Q: What is the target, and where is its site?

A: It is a heavy-metal-associated domain-containing protein from Acidithiobacillus, possibly just one domain of it. The site spans helical surfaces and neighbouring loops.

Q: The target sequence is: MVHAASATSIFKVPSMSCGDKACETAIYIALHRMPGVEHIRIDDMKRTVTVTYDSKKMSAPVLLRTFQRIGYPASLVHG

The starting antibody Fv is: VH: EVQLVESGGGLVQPGGSLRLSCAASGFTIKKYSMSWVRQAPGKGPEWVANIYHHNGLIHYVDSVKGRFTISRDNAKNSLYLQMNSLRAEDTAVYYCARRDVVYGTPDYWGQGTLVTVSS VL: DIQMTQSPSSLSASVGDRVTVTCRASEFINNDLNWYQQKPGKAPKVLIYAADKLQSGVPSRFSGSGSGTDFTLTISSLQPEDFATYYCQQSLGLSATFGQGTKLEIK

Predicted starting complex, target first:
Amino acid sequence: MVHAASATSIFKVPSMSCGDKACETAIYIALHRMPGVEHIRIDDMKRTVTVTYDSKKMSAPVLLRTFQRIGYPASLVHG
Amino acid sequence: EVQLVESGGGLVQPGGSLRLSCAASGFTIKKYSMSWVRQAPGKGPEWVANIYHHNGLIHYVDSVKGRFTISRDNAKNSLYLQMNSLRAEDTAVYYCARRDVVYGTPDYWGQGTLVTVSS
Amino acid sequence: DIQMTQSPSSLSASVGDRVTVTCRASEFINNDLNWYQQKPGKAPKVLIYAADKLQSGVPSRFSGSGSGTDFTLTISSLQPEDFATYYCQQSLGLSATFGQGTKLEIK
Repeated sequence: MVHAASATSIFKVPSMSCGDKACETAIYIALHRMPGVEHIRIDDMKRTVTVTYDSKKMSAPVLLRTFQRIGYPASLVHG
Repeated sequence: EVQLVESGGGLVQPGGSLRLSCAASGFTIKKYSMSWVRQAPGKGPEWVANIYHHNGLIHYVDSVKGRFTISRDNAKNSLYLQMNSLRAEDTAVYYCARRDVVYGTPDYWGQGTLVTVSS
Repeated sequence: DIQMTQSPSSLSASVGDRVTVTCRASEFINNDLNWYQQKPGKAPKVLIYAADKLQSGVPSRFSGSGSGTDFTLTISSLQPEDFATYYCQQSLGLSATFGQGTKLEIK
């Protein structure tokens, strides 16, 4: 699943509701459909989203813009 | 069927105020993120304000911060834009738009209401 | 800020023609690109979202392609109702930017 060009970014998403599957589902669907996204881990207790992606097709700045577009503003914590 | 109908536009002097309304039908406004988008004559569209359904977060384009206020009334199924301290550059057709819940794409737009700010 | 540059700014074509409009982003935007159609006196209408996804109710003669910085809208067989102005747009909340538009006129 992970390529040699794979990168991992961790995002803090303060507006993500704890325990609300609707928020997790909306974030997952929006990110999963984007070219280059390989794996998504959502931690609703920490309000973080970890994304593994092909760095040739995706980037942290694009992921940040995507979070804003869908109404879940995020900040990059790592990667 | 989904419909959005804007009203409240008109001619106003610089420094004046207007309140725009957008009546929604065919869906529950509370369940969708909503936007105001404007288009000045001869120019492309410009997003003005968003209100997100899941958390009530509000964003404005920098040029209107402190002057415009977006709000909604869920009981009346309506969206509003209070516009204060109007400037000539605010002259535009103002559209109300519903944003898709998955991608945030503005999938339905109203017909628009014209705001003209001139001396 | 990300600038969106459309080409051409205007285009004349005949019914039945294949028409291509291009859009370039000043930086990498993956697939965060929408295409809109706007007719005089009407609101913009989303045709394509996420670079290549056809909006519900839009005829299949419309298609989008590209990723990264270079994007294309194609109309495979132009119809009389397709004469309009077309905009590309990258989305980043309220800082979203539209291209300057491509006016498609009947020849």

How are residues and outcomes described?

A: Binder residues carry HC or LC, for heavy or light chain, and are numbered sequentially along each chain. Unlabelled residues are the target's. All structures and effects come from computational prediction, not measurement. Each candidate is compared with the working design, the best so far.

Q: LC Leu94, in CDR-L3, has no steady target contact. What does L94Y do?

A: The candidate is predicted to bind more tightly and becomes the working design. LC Tyr94 packs against Gln68, probably helped by its longer reach, although the LC Glu27 salt bridge to Arg65 and some packing elsewhere are lost.

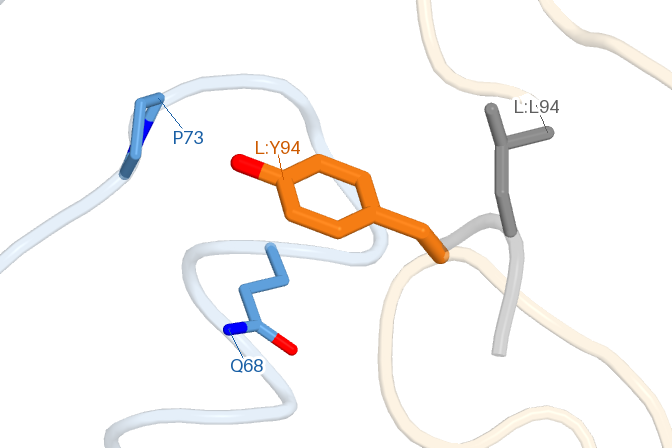
LC L94Y near Gln68 and Pro73, with the old side chain gray, the new one orange and target residues blue. Dashes in these pictures mark polar contacts in a single prediction; the text goes by what most predictions agree on, which may be fewer bonds.

Q: What about HC Y52S with LC N31I? HC Tyr52, in CDR-H2, hydrogen-bonds to the Gln68 backbone and rests on Ile70 and Gly71. LC Asn31 touches Pro35.

A: This pair is predicted to bind more weakly and is dropped. LC Ile31 still touches Pro35, but HC Ser52 makes no lasting contact. Losing the ring is a plausible cause, though neither substitution is isolated.

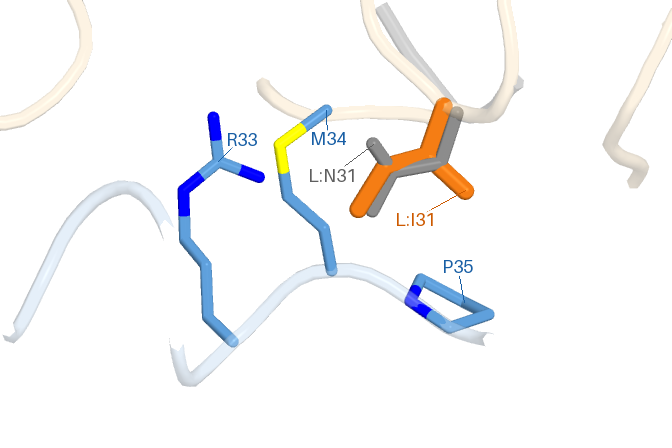
LC N31I beside Arg33, Met34 and Pro35.

Q: In CDR-H3, HC Arg99 grazes Arg69 and HC Val101 has no steady contact. How do R99L and V101I fare?

A: Tighter binding is predicted, and both are kept. HC Ile101 packs against Ile70 and hydrogen-bonds through its backbone to Arg69, while HC Leu99 makes no regular contact. The HC Tyr52 hydrogen bond moves to the Arg69 backbone. Added hydrophobic contact may help, as may removing a positive charge near Arg69.

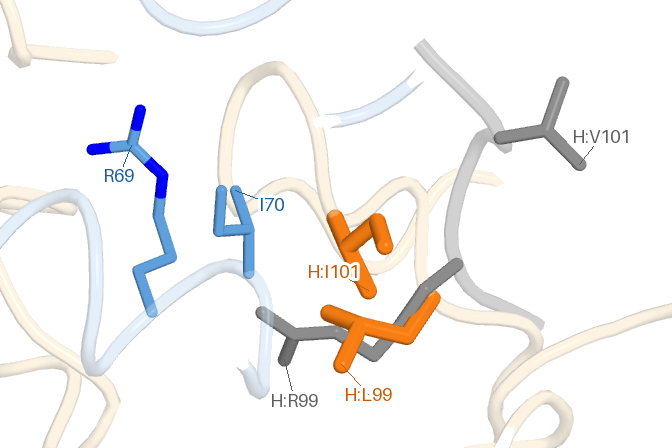
HC V101I and R99L near Arg69 and Ile70, with the old binder laid onto the new pose.

Q: And HC I101L with LC L92V? HC Ile101 has those Arg69 and Ile70 contacts. LC Leu92 lies against Val62 and Arg65, its backbone bonded to Arg69.

A: Predicted binding is much weaker, so neither stays. HC Leu101 only brushes Ile70, LC Val92 retains just Arg65, and both lose their bonds to Arg69. Side-chain shape seems to matter at one or both positions.

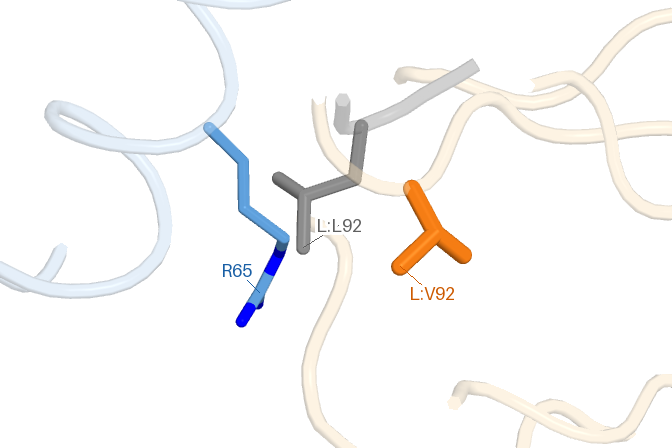
LC L92V beside Arg65, with the old binder laid onto the new pose.

Q: LC Ser91 also bonds to Arg69 through its backbone, next to LC Leu92 on Val62 and Arg65. What happens with S91W and L92W?

A: The candidate is predicted to bind far more weakly and is discarded. No reliable pose emerges. Adjacent tryptophans may be too bulky against this helix.

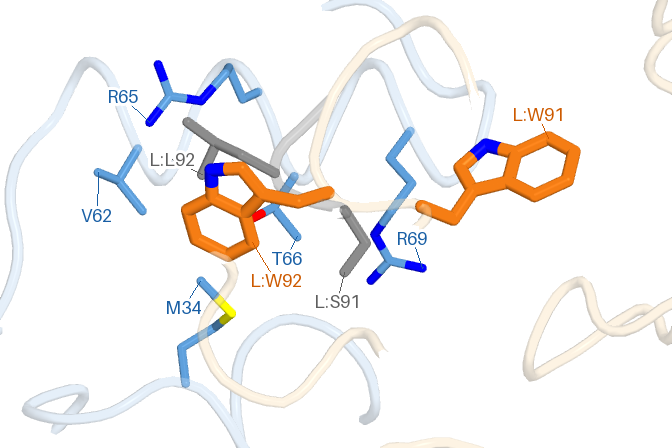
LC S91W and L92W near Val62, Arg65 and Arg69.

Q: HC Tyr103 lies against Arg33, and LC Glu27 has regained its salt bridge with Arg65 in the working design. What of HC Y103E with LC E27Y?

A: They are set aside, with much weaker binding predicted. The pose is too uncertain to describe. Giving up the ring or the salt bridge could be responsible.

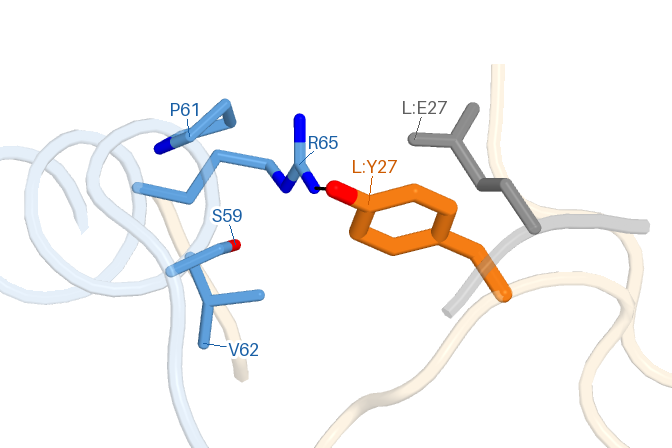
LC E27Y near Pro61, Val62 and Arg65.

Q: HC Tyr52 now bonds to the Arg69 backbone and packs along Arg69, Ile70 and Gly71. What does Y52D do alone?

A: It is predicted to bind far more weakly and is not kept. There is no dependable pose. Aspartate, like serine earlier, is short and polar, and presumably cannot cover this stretch as tyrosine does.

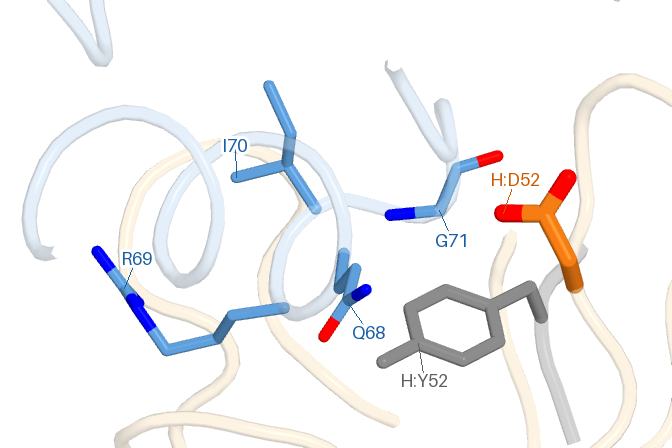
HC Y52D beside Gln68, Arg69, Ile70 and Gly71.

Q: LC Tyr94 rests on Gln68. What if Y94L restores the leucine?

A: The reversal is predicted to bind much more weakly, so tyrosine stays. LC Leu94 touches Gln68 here too, but the LC Leu92 backbone loses its bond to Arg69. The ring may help position the loop, since merely touching Gln68 does not explain the difference.

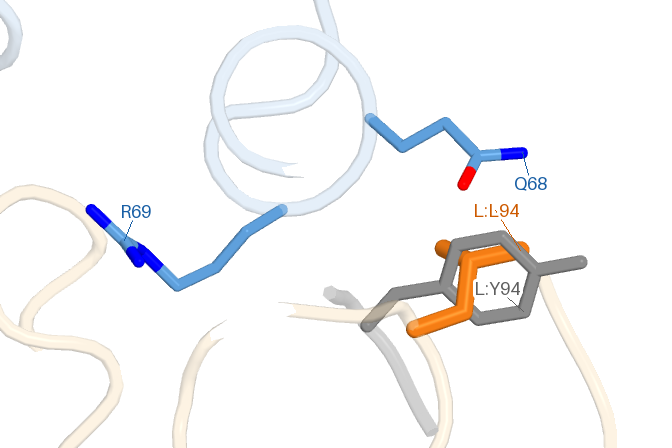
LC Y94L near Gln68 and Arg69.

Q: In CDR-H2, HC Asn55 hydrogen-bonds to the Gly71 backbone, and HC Leu57 touches Gly71 and Pro73. How about N55K with L57Y?

A: Weaker binding is predicted, and the working design stands. Both new side chains reach Ser15, and HC Tyr57 keeps Pro73. However, their Gly71 contacts go, and HC Tyr52 loses Arg69 and Ile70. The larger residues may pull the loop out of place.

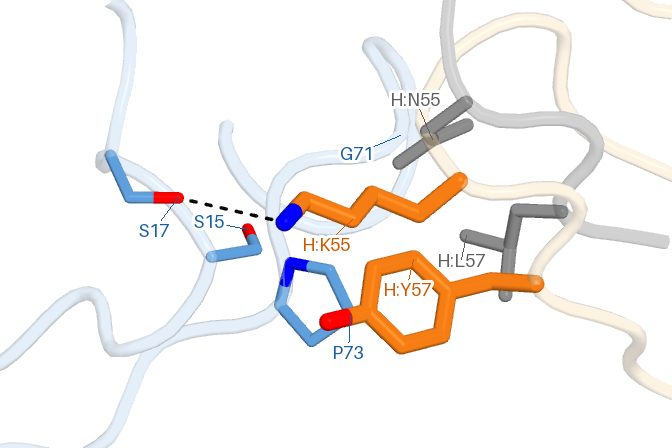
HC N55K and L57Y near Ser15, Gly71 and Pro73.

Q: What about HC Y103W with LC L92V? The existing residues touch Arg33 and, for LC Leu92, Val62, Arg65 and Arg69.

A: This candidate is predicted to bind much more weakly and is dropped. HC Trp103 contacts Arg69 instead of Arg33, and HC Tyr52 loses Arg69 and Ile70. LC Val92 again keeps only Arg65. Valine may be too short, but it never appears without a second substitution.

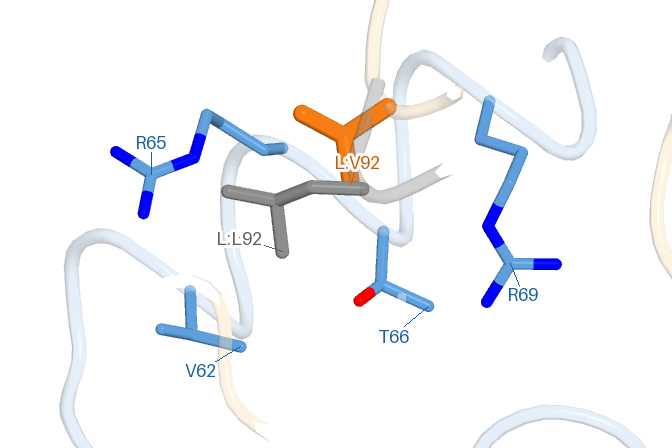
LC L92V beside Val62, Arg65 and Arg69.

Q: HC His54 bonds to the Gly71 backbone and touches Gly71 and Tyr72, while HC Ile101 contacts Arg69 and Ile70. What follows from H54F and I101F?

A: A large loss of binding is predicted, so neither is adopted. Both rings meet Ala26, and HC Phe54 keeps Tyr72, but the pair's Gly71, Arg69 and Ile70 contacts vanish. Phenylalanine cannot replace histidine's hydrogen bond, and it may fit poorly at HC 101.

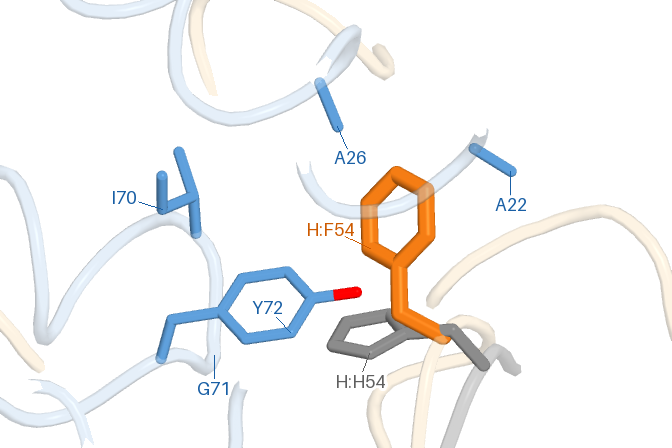
HC H54F near Ala26, Gly71 and Tyr72.

Q: HC Val102 touches Ile29, with backbone bonds to Arg33 and Arg69. HC Pro106 has no steady contact. What do V102I and P106F do?

A: The candidate is predicted to bind more tightly and becomes the working design. HC Ile102 keeps those contacts and adds Ala26 and Ala30, plausibly filling this hydrophobic helix face better. HC Phe106 makes no lasting target contact, though it could contribute indirectly.

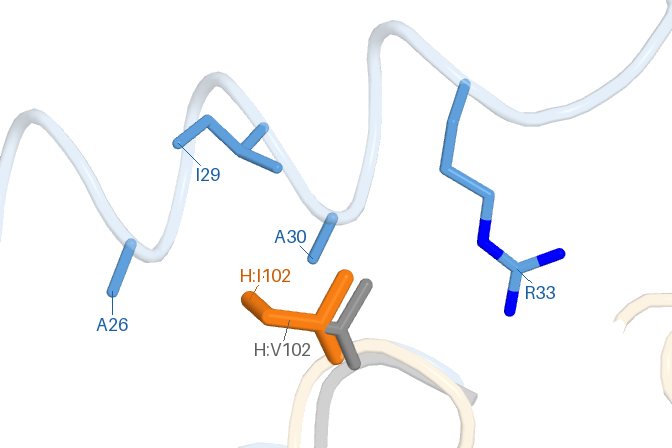
HC V102I beside Ala26, Ile29, Ala30 and Arg33.

Q: LC Ser91 bonds to Arg69 through its backbone. How does S91Y fare alone?

A: It is predicted to bind more weakly, so serine stays. LC Tyr91 keeps the bond and packs against Arg69, while LC Gly93 gains backbone bonds to Arg65 and Arg69. These contacts do not explain the decline.

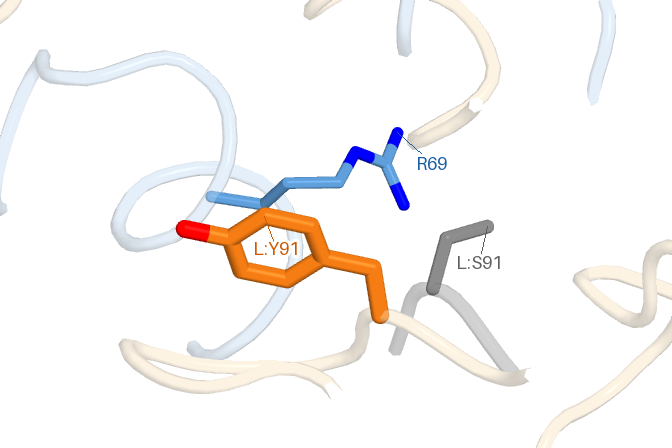
LC S91Y beside Arg69.

Q: What about HC H54F with LC L92E? HC His54 bonds to Gly71 and touches Tyr72, and LC Leu92 lies on Val62 and Arg65.

A: Much weaker binding is predicted, and both are dropped. LC Glu92 keeps the packing and adds a salt bridge to Arg65 and a backbone bond to Arg69. HC Phe54 stays on Gly71 and Tyr72 without the hydrogen bond. That loss, or placing a charge against Val62, may outweigh the gains.

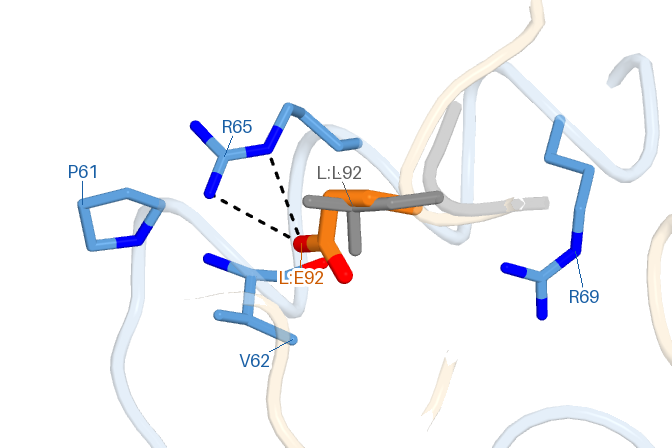
LC L92E near Val62, Arg65 and Arg69.

Q: HC Ile101 contacts Arg69 and Ile70, and HC Gly104 skims Arg69. What happens with I101Y and G104L?

A: The pair is predicted to bind far more weakly and is left behind. No trustworthy pose forms. Extra bulk may crowd Arg69, or CDR-H3 may need glycine's flexibility.

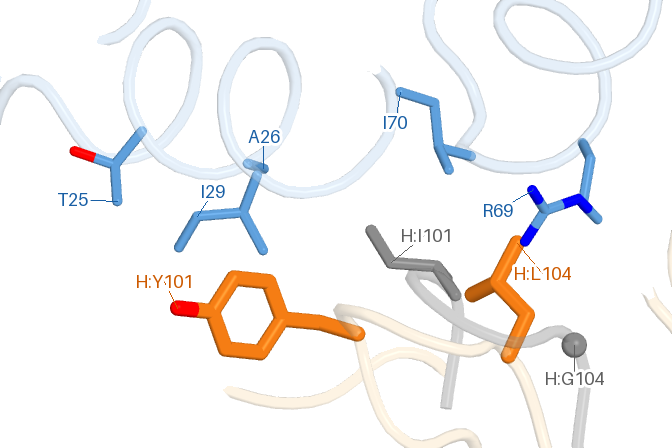
HC I101Y and G104L near Ala26, Arg69 and Ile70.

Q: HC Tyr103 rests on Arg33, and LC Asn30 hydrogen-bonds to the Lys57 backbone. What of HC Y103D with LC N30R?

A: Predicted binding is much weaker, leaving the working design unchanged. HC Asp103 forms a salt bridge with Arg33, and LC Arg30 trades Lys57 for packing on Pro35, Met58 and Val62. Meanwhile HC Ile102, LC Asn31 and LC Asp32 lose their bonds to Arg33, suggesting that an existing network is disrupted.

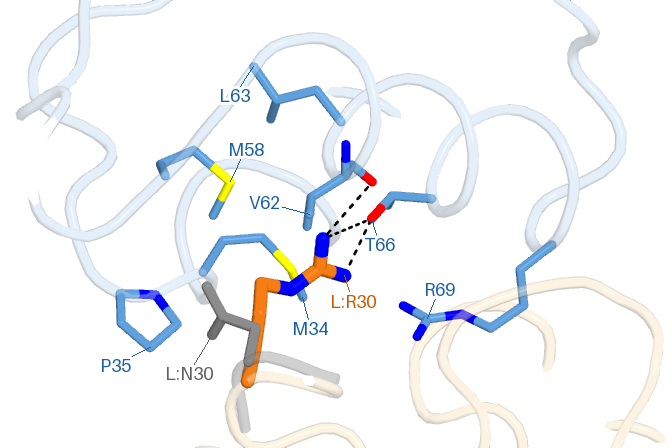
LC N30R near Pro35, Met58 and Val62.

Q: Which design is best overall?

A: It carries LC L94Y and HC R99L, V101I, V102I and P106F. It is predicted to bind far more tightly than the start, with a confidently modelled interface.

Its sequence is: VH: EVQLVESGGGLVQPGGSLRLSCAASGFTIKKYSMSWVRQAPGKGPEWVANIYHHNGLIHYVDSVKGRFTISRDNAKNSLYLQMNSLRAEDTAVYYCARLDIIYGTFDYWGQGTLVTVSS VL: DIQMTQSPSSLSASVGDRVTVTCRASEFINNDLNWYQQKPGKAPKVLIYAADKLQSGVPSRFSGSGSGTDFTLTISSLQPEDFATYYCQQSLGYSATFGQGTKLEIK

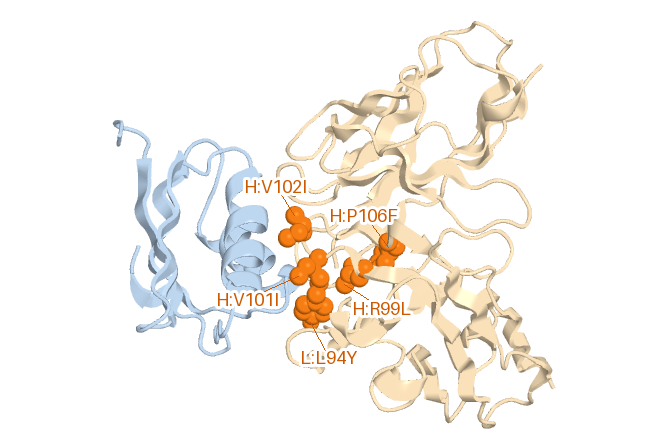
The final complex, with the target pale blue, the binder pale orange and side chains that differ from the start as orange spheres.

Q: What does this target want from a binder?

A: The predictions favor isoleucines at HC 101 and 102, covering Ile70 and the Ala26, Ile29 and Ala30 patch, and tyrosines at HC 52 along Arg69 to Gly71, HC 103 on Arg33 and LC 94 on Gln68. LC Leu92 suits Val62 and Arg65.

Polar contacts complete the modelled interface. Arg69 bonds to the backbones of CDR-H3 and CDR-L3, LC Asp32 pairs with Arg33 and Arg69, and LC Glu27 pairs with Arg65. HC His54 and HC Asn55 bond to the Gly71 backbone, and LC Asn30 to that of Lys57.

The predictions disfavor short polar residues at HC 52, leucine at LC 94 and bulk at LC 91. Evidence from paired substitutions also argues against rings at HC 101, valine at LC 92, phenylalanine at HC 54 and new acids aimed at the arginines. Adding a salt bridge or extra contact is not enough to improve predicted binding.